Client: What chemical problem does this site pose for a binder?

Consultant: It mixes oily and charged groups on a largely helical surface, beside an exposed stretch of strand. A binder has to cover the hydrophobic side chains while leaving the charges and backbone groups with partners or water. The target is a STAS/SEC14 domain-containing protein from Opitutae, possibly a single domain of it.

Client: Our binder is a 94-residue minibinder, and these are the sequences.

Target: MPDDVSLDEVNGLNRVKSIGIVPVDEWRKSFEKILALKEEHRINCLLIDSKEQMETSDYGEILEFAKTIPKDLKLAFLVEDISGGKAQTTEPKIRFLEAVGSKEELDVRSFIDEDEALRWLKN

Starting binder: MKDEEVIEIGKKAIKEVLGKKLEIKAEVYPNDKESSYGLYTIYVFEFYDDELGKKLALSLEIFKNGELRVNPLDGKNIKEEDLEKLEKIFKKLL

Folding the sequences together gives this model.
């Protein structure tokens, strides 16, 4: 299912809701749209709701994606609470992306609570 | 326990559960940012799968509360029963 990309004017950020299986090619296309919106509206904050994401990119693809993230993009992922099990197989991949991003000095974080994510994005 | 010790335990466990011929590379990602989910350290173990013709990876996540998880980073290429075996081994040894 393609990602739903929108502008959140109240919070001054772009939003993406990612649902289901998101192949890397679909994610790259969505990210190109996000970067275009970032440039057009001069909004450097992005909230990605990945709580209904079932499957996404593999290890090598995550490493390559991390190289494409602009350093001036502040990126927050919403993830499900990690109560265990494979039902949320994308969640560990998002945590891995955050860890890779930290090593690359990117502004990427994941959150369970949306209000916490919004506060971090606006800070 | 030191990161080197965790890595050696991890490589040994992965070889035992998934196959003794695996050449395993490991990397440590310490959490230098506060996170809302309490993650402390991620150990990533990378190995080549000859049958799939590609690199696979799994992570061992250690949380600040002492919980740990073993996760595949490559979709569903690693059997759930193998992940459960690894998790039991890690919980016993770490």
């Amino acid at each position: 299912m393609p990602d739903d990309v929108s502008l959140d004017e109240v919070n001054g950020l772009n939003r993406v809701k990612s649902i289901g299986i998101v192949p890397v090619d679909e994610w790259r296309k969505s990210f190109e749209k996000i970067l275009a919106l970032k440039e057009e509206h001069r909004i450097n904050c992005l909230l990605i709701d990945s709580k209904e994401q079932m499957e996404t990119s593999d290890y090598g693809e995550i490493l390559e994606f991390a190289k494409t993230i602009p350093k001036d993009l502040k990126l927050a992922f919403l993830v499900e609470d990690i109560s265990g099990g494979k039902a949320q197989t994308t969640e560990p991949k998002i945590r891995f992306l955050e860890a890779v991003g930290s090593k690359e000095e990117l502004d990427v974080r994941s959150f369970i609570d949306e209000d916490e994510a919004l506060r971090w994005l606006k800070n | 326990m030191k990161d080197e010790e965790v890595i050696e335990i991890g490589k040994k466990a992965i070889k035992e559960v998934l196959g003794k011929k695996l050449e395993i590379k490991a990397e440590v990602y310490p959490n230098d940012k506060e996170s809302s989910y309490g993650l402390y350290t991620i150990y990533v173990f990378e190995f080549y799968d000859d049958e799939l013709g590609k690199k696979l990876a799994l992570s061992l996540e250690i949380f600040k509360n002492g919980e740990l998880r073993v996760n595949p980073l490559d979709g569903k290429n690693i059997k759930e029963e193998d992940l459960e075996k690894l998790e039991k081994i890690f919980k016993k040894l770490l």

Consultant: Every structure and binding effect we discuss is computed, and none is measured. Swaps are always in the binder, and each candidate is made from the running best and compared with it.

Client: What does Y29F/Y37D/A57T do?

Consultant: It is predicted to be very harmful, and no reliable bound structure emerges. Originally, binder Y29 lies against target F96, A99, V100 and K103, binder Y37 against target R95, and binder A57 against target Y59. The swaps remove a hydroxyl, trade a ring for a charge and add a branched side chain, and their effects can't be separated.

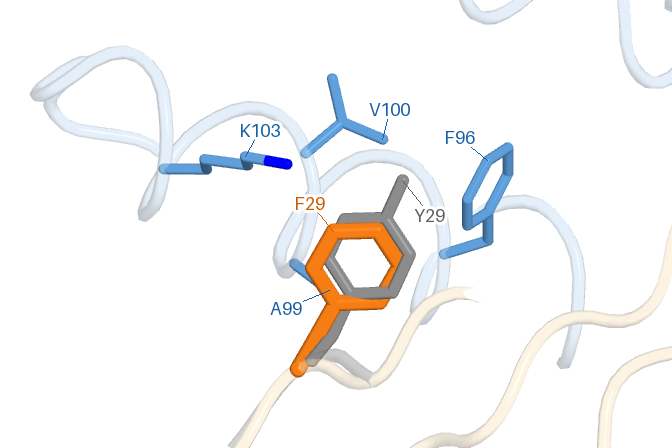
Y29F overlaid on the earlier pose near target F96, A99, V100 and K103, with the old side chain gray, the new one orange and target residues blue. Only one of the repeated predictions is pictured each time, with dashes for its possible hydrogen bonds; only those that persist from model to model count as bonds in the text.

Client: And I42W/R69Y?

Consultant: Predicted affinity is far lower, again without a trustworthy pose. In the starting binder's sheet, I42 touches target R95, while R69 rests on target I82 and hydrogen-bonds to its backbone. Two large rings may crowd this face, even though removing R69 takes a positive charge away from target R95.

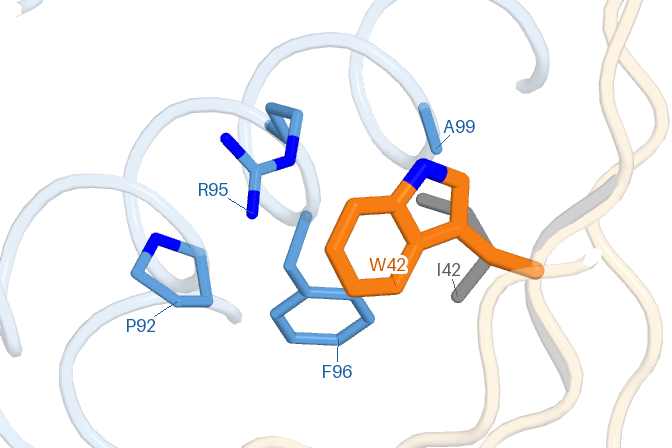
I42W overlaid on the earlier pose, with target P92, R95, F96 and A99.

Client: How does E27T/Y37G/L73G fare?

Consultant: It is predicted to be tolerated, with about the same affinity, and the start remains the running best. The swaps give up a salt bridge to target K103 and contacts with target R95, Y59 and F96. However, the binder shifts, its G73 backbone hydrogen-bonds to target K93, and its S59 bonds to target Y59. Those new contacts may offset the losses.

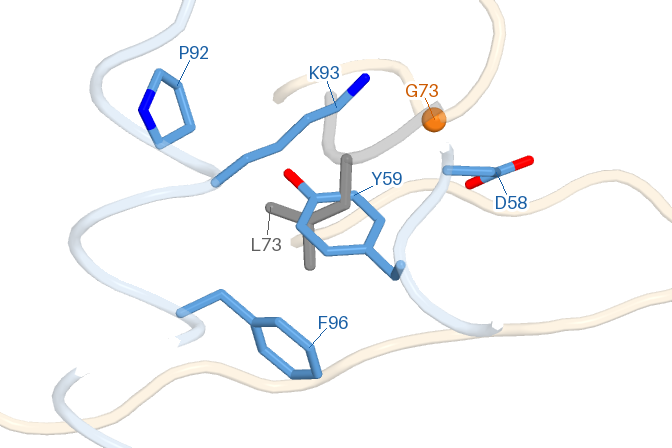
L73G with target D58, Y59, P92, K93 and F96.

Client: What about E34F/E46R?

Consultant: This candidate is predicted to bind much more weakly. Binder E34 starts with a backbone hydrogen bond to target R109, and binder E46 leans on target Y59. Losing both acids could be unfavorable against a site bearing arginines and lysines, but there is no dependable model of the complex to check that against.

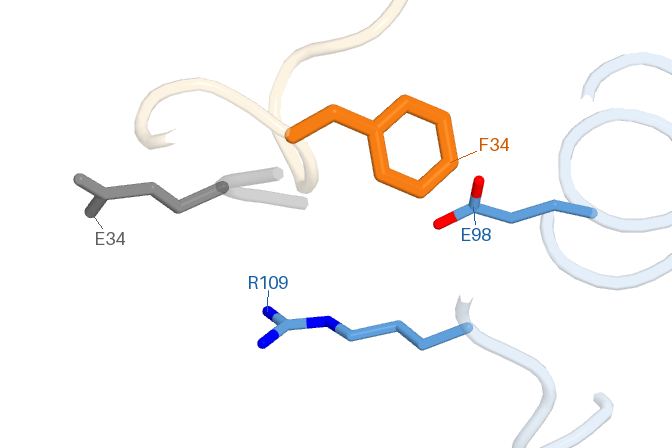
E34F overlaid on the earlier pose, with target E98 and R109.

Client: What happens with F63V/K76T?

Consultant: Predicted affinity is lower. Binder F63 only grazes target I82, and K76, V63 and T76 make no lasting contact. Elsewhere, binder A57 and the backbone of binder L73 lose their hold on target Y59. The effect may be indirect, as the swapped residues' own contacts explain little.

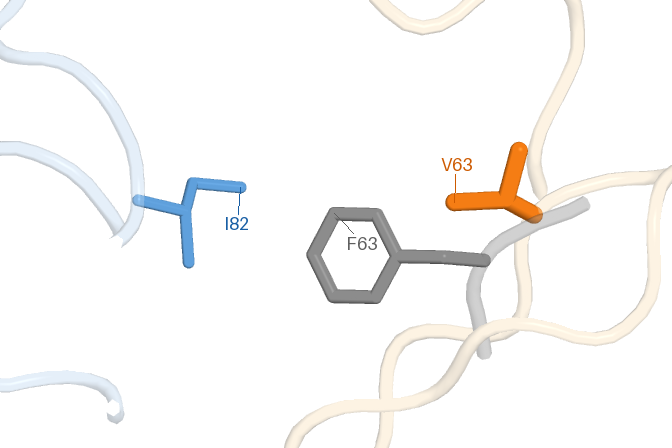
F63V with target I82.

Client: And E34P/L73M?

Consultant: The pair is predicted to be helpful and becomes the running best. Binder P34 keeps the backbone bond to target R109, and M73 keeps leucine's contacts with target Y59 and F96. What is new is that binder S36 hydrogen-bonds to the backbone of target S110 and F111. Proline may stiffen that loop in a useful shape, though methionine could also contribute.

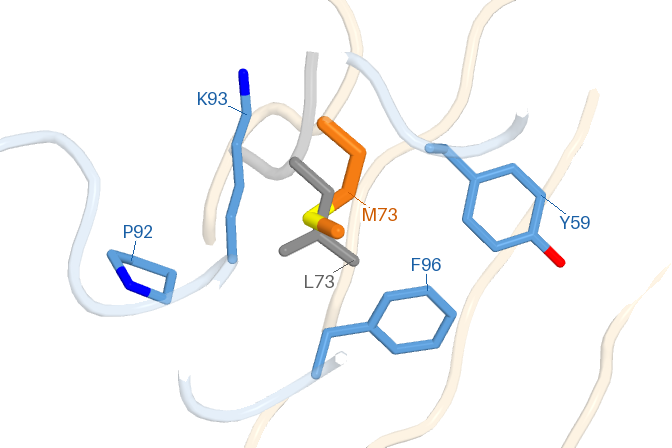
L73M with target Y59, P92, K93 and F96.

Client: What comes of S36E/Y37D?

Consultant: It is predicted to be severely damaging. Binder S36 bonds along the backbone of target S110 to I112, whereas E36 keeps only the I112 bond and sits near acidic target E116. At binder 37, aspartate gains a salt bridge to target R95, but approaches target E91 and gives up the ring's broad contact. The pose moves, and charge repulsion plausibly outweighs the new bridge.

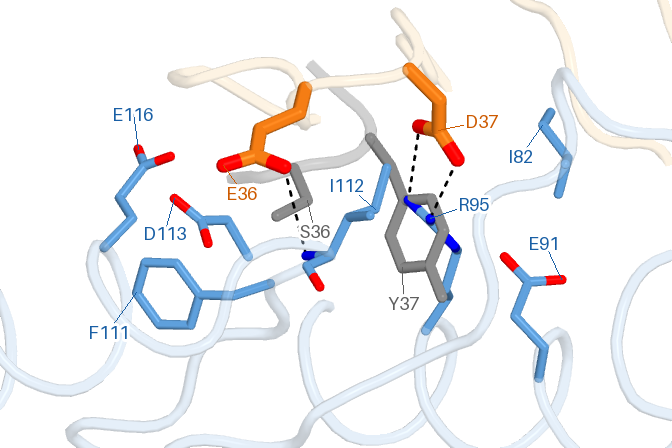
S36E/Y37D with target E91, R95, F111, I112 and E116.

Client: How about Y40V/E61N?

Consultant: Predicted affinity falls sharply, and the binder finds no convincing placement. In the running best, binder Y40 lies along target R95 and hydrogen-bonds to its backbone and to target E98, while binder E61 forms a salt bridge with R95. Valine has no hydroxyl and asparagine no charge, so the pair probably leaves that arginine poorly partnered.

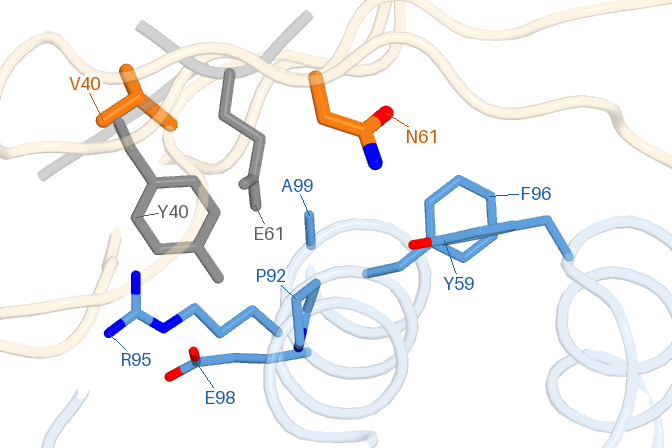
Y40V/E61N overlaid on the earlier pose, with target P92, R95, F96 and E98.

Client: What does P30K/K33R/P72A give?

Consultant: It is predicted to bind more tightly, so all three swaps carry forward. Where binder K33 only brushes the target, R33 rests on target S102 and hydrogen-bonds to the backbone of target L106, a job suited to arginine's long reach. Binder K30 and A72 make only glancing contact. Binder Y29 gains target Y59 and M73 gains target K93, although S36 loses some backbone bonds. No swap can take sole credit.

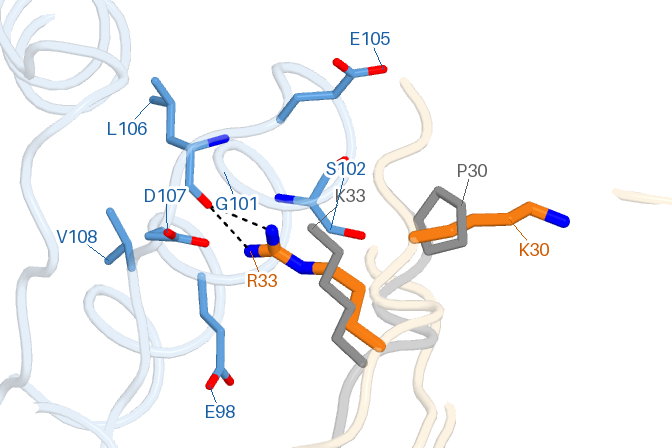
K33R/P30K with target G101, S102, E105, L106 and V108.

Client: And K25E/Y37S/E46Q?

Consultant: That set is predicted to be harmful. Binder 25 stays off the interface, and Q46 touches target Y59 as glutamate does. Serine at 37 keeps target R95 but loses tyrosine's contact with target E91. Binder Y29 also leaves target Y59 and L63, so the cost may be spread across the interface.

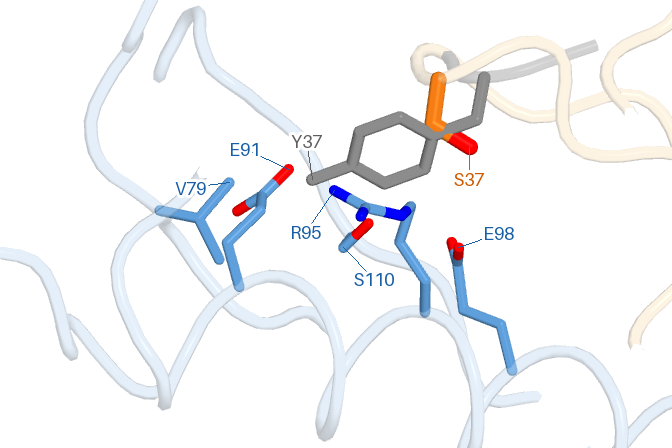
Y37S with target V79, E91, R95, E98 and S110.

Client: How does Y37R/V44M do?

Consultant: Predicted affinity is higher, making this the running best. Binder R37 trades contact with target E91 for target I82 and stays against target R95 despite their like charges. M44 covers target Y59 and F96, as valine does, and its flexible chain may fit the rings more closely. Binder S36 also gains bonds to target S110. Either swap, or both, could be responsible.

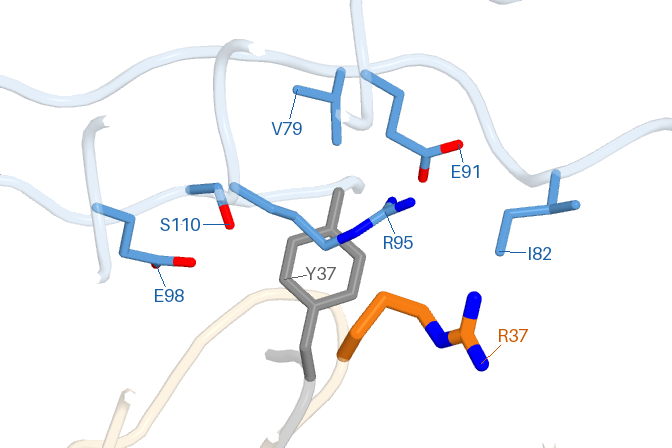
Y37R with target V79, I82, E91, R95 and S110.

Client: What about D32E/R33F/S36K?

Consultant: The candidate is predicted to bind more weakly. Binder E32 still bonds to target S102, now through its backbone. F33 touches target S102 and R109, but a phenyl ring cannot replace arginine's bonds to the backbone of target L106 and V108. K36 loses serine's hold on target S110 and F111. The missing hydrogen bonds are a likely cause.

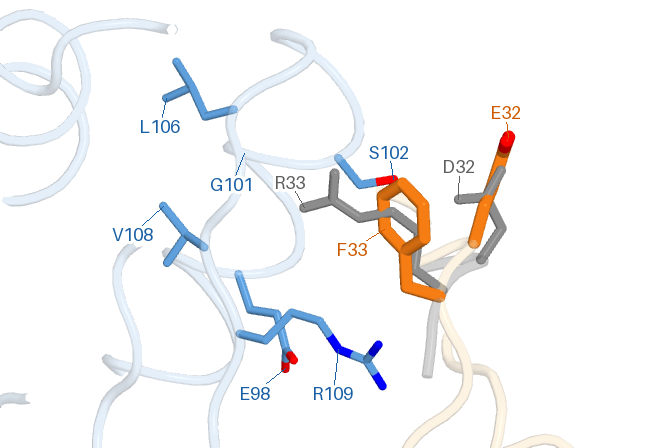
R33F/D32E with target S102, L106, V108 and R109.

Client: And P34D/R37S?

Consultant: These are predicted to be strongly damaging together. Binder D34 loses proline's backbone bond to target R109, and S37 keeps target R95 but no longer reaches target I82. Binder S36 loses backbone bonds to target S110 as well, which suggests a loosened loop.

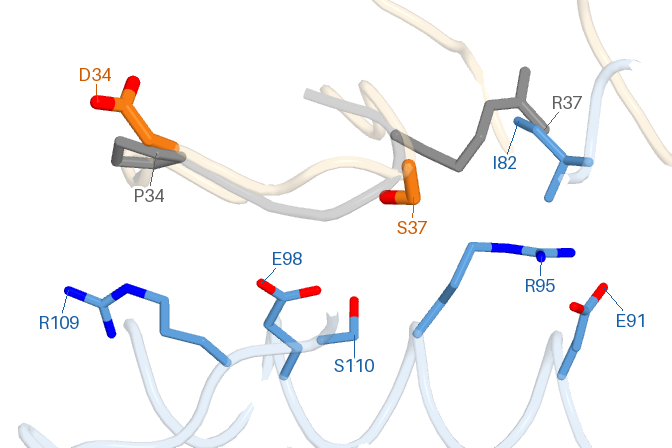
R37S/P34D with target I82, E91, R95, R109 and S110.

Client: What is the effect of M44V/N71L?

Consultant: Predicted affinity is lower. Binder V44 still meets target Y59 and F96, and L71 meets target P92 just as asparagine does. Binder M73 loses target K93, but other contacts appear, so the contacts offer no clear explanation. Because N71L comes along, this doesn't isolate methionine's value at 44.

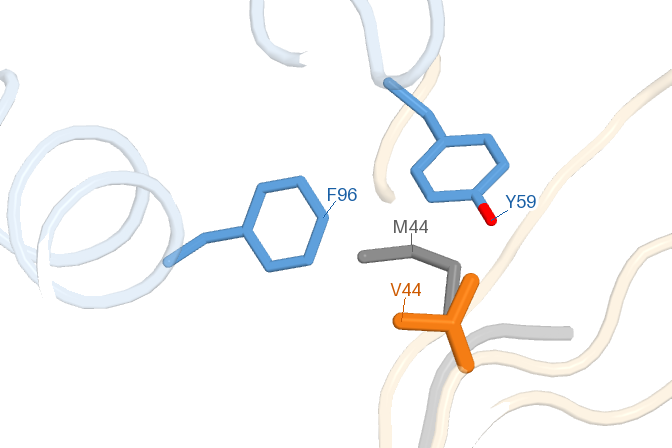
M44V with target Y59 and F96.

Client: How does E27K/Y40K/E80K turn out?

Consultant: It is predicted to be highly harmful. None of the new lysines holds onto the target. Binder E27 and E80 have little or no contact to lose, but replacing Y40 removes its bonds to target R95 and E98. That loss may be the main cost, though the added positive charge could matter too. A new salt bridge from binder R37 to target E91 doesn't rescue it.

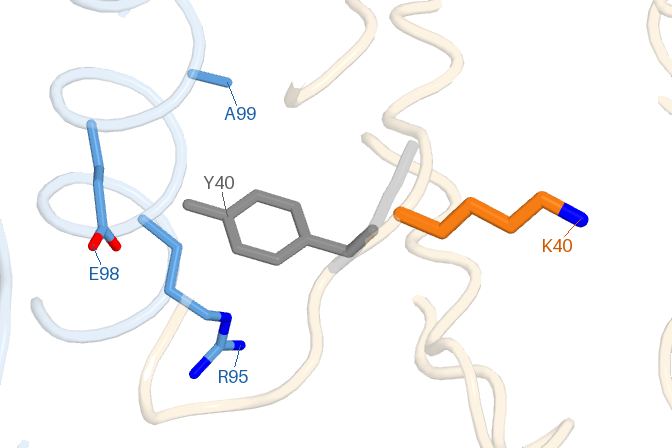
Y40K with target R95, E98 and A99.

Client: And R33I/P34D?

Consultant: This one is predicted to bind more weakly. Binder I33 lies against target R109 but cannot form arginine's bonds to target L106 and V108. D34 keeps the backbone bond to R109 here, so proline isn't required for it. Binder S36 loses a bond to target S110, again suggesting a less secure loop.

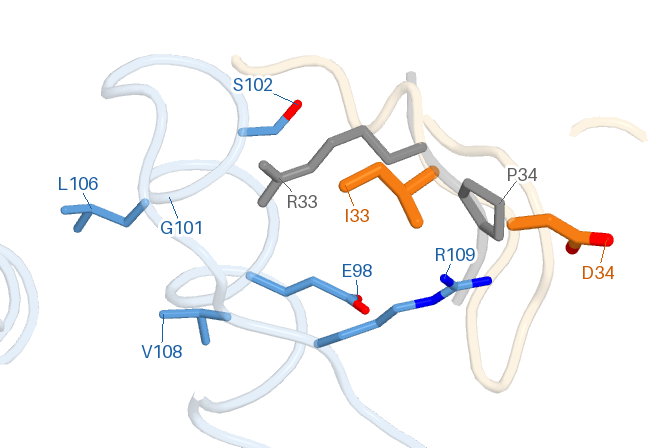
R33I/P34D with target S102, L106, V108 and R109.

Client: What does R37S/A72E do?

Consultant: Predicted affinity is much lower. Binder S37 again loses target I82, and E72 gives up alanine's faint contact with target K93 without forming a salt bridge. Binder Y29 also comes away from target Y59. Both candidates carrying R37S fare badly, which casts suspicion on it, although it never appears alone.

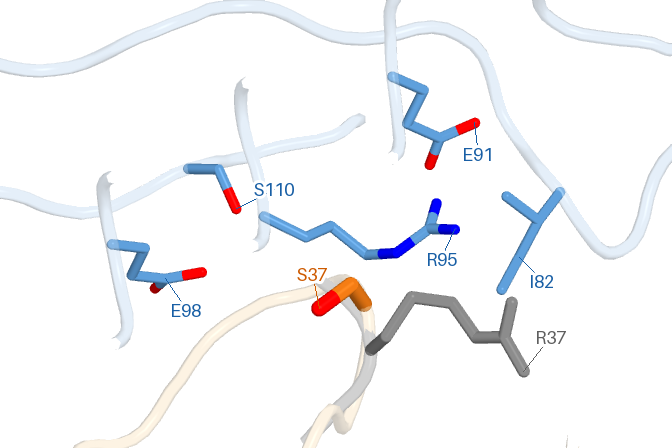
R37S with target I82, E91, R95, E98 and S110.

Client: What about Y29A/D32R/R37A?

Consultant: It is predicted to be very damaging. Binder A29 touches target F96 and A99 but loses tyrosine's contacts with target Y59 and V100. R32 bonds to target S102 through its backbone, and A37 loses target I82 and scarcely reaches R95. The binder shifts, and its S36 loses bonds to target S110. Shrinking two large side chains probably leaves too little support.

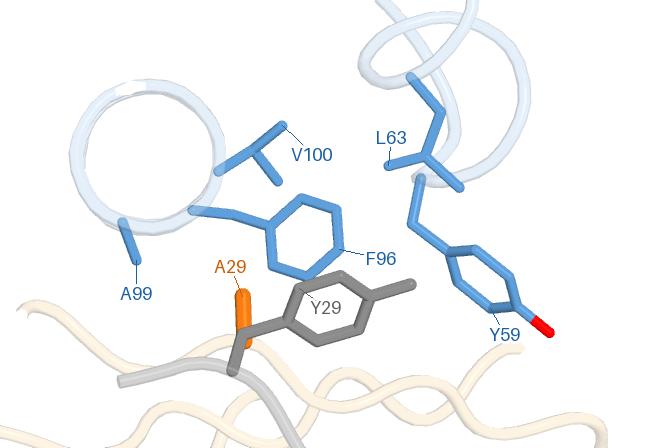
Y29A with target Y59, L63, F96, A99 and V100.

Client: Which design comes out best overall?

Consultant: The one carrying P30K/K33R/E34P/Y37R/V44M/P72A/L73M. It is predicted to bind far more tightly than the start, with a confidently modelled interface.

Final binder: MKDEEVIEIGKKAIKEVLGKKLEIKAEVYKNDRPSSRGLYTIYMFEFYDDELGKKLALSLEIFKNGELRVNAMDGKNIKEEDLEKLEKIFKKLL

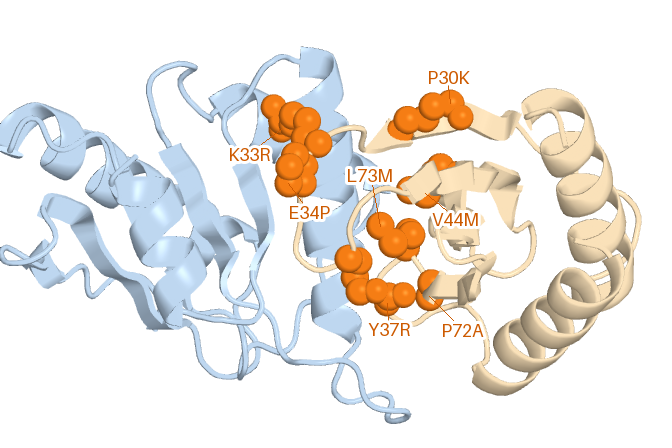
The final complex, with the target pale blue, the binder pale orange and side chains that differ from the start as orange spheres.

Client: So what does this target want from a binder?

Consultant: The predictions favor covering target Y59 and F96 with aromatic or flexible hydrophobic side chains, here binder Y29, I42, M44 and M73. Around target R95, they favor binder Y40, whose hydroxyl can hydrogen-bond, an acid at 61 for the salt bridge, and a long side chain at 37 that reaches target I82. Binder R69 adds a salt bridge to target E91. Along target L106 to F111, they favor a loop that bonds to the backbone, with arginine at binder 33, proline at 34 and a small serine at 36.

They disfavor candidates with charged residues at binder 36, aspartate at 34 or 37, hydrophobic replacements for R33, large rings at both 42 and 69, or the loss of Y29 or Y40. Shortening 37 is usually unfavorable, though glycine is tolerated in one shifted pose. Since every swap comes with others, these preferences are inferences from combinations.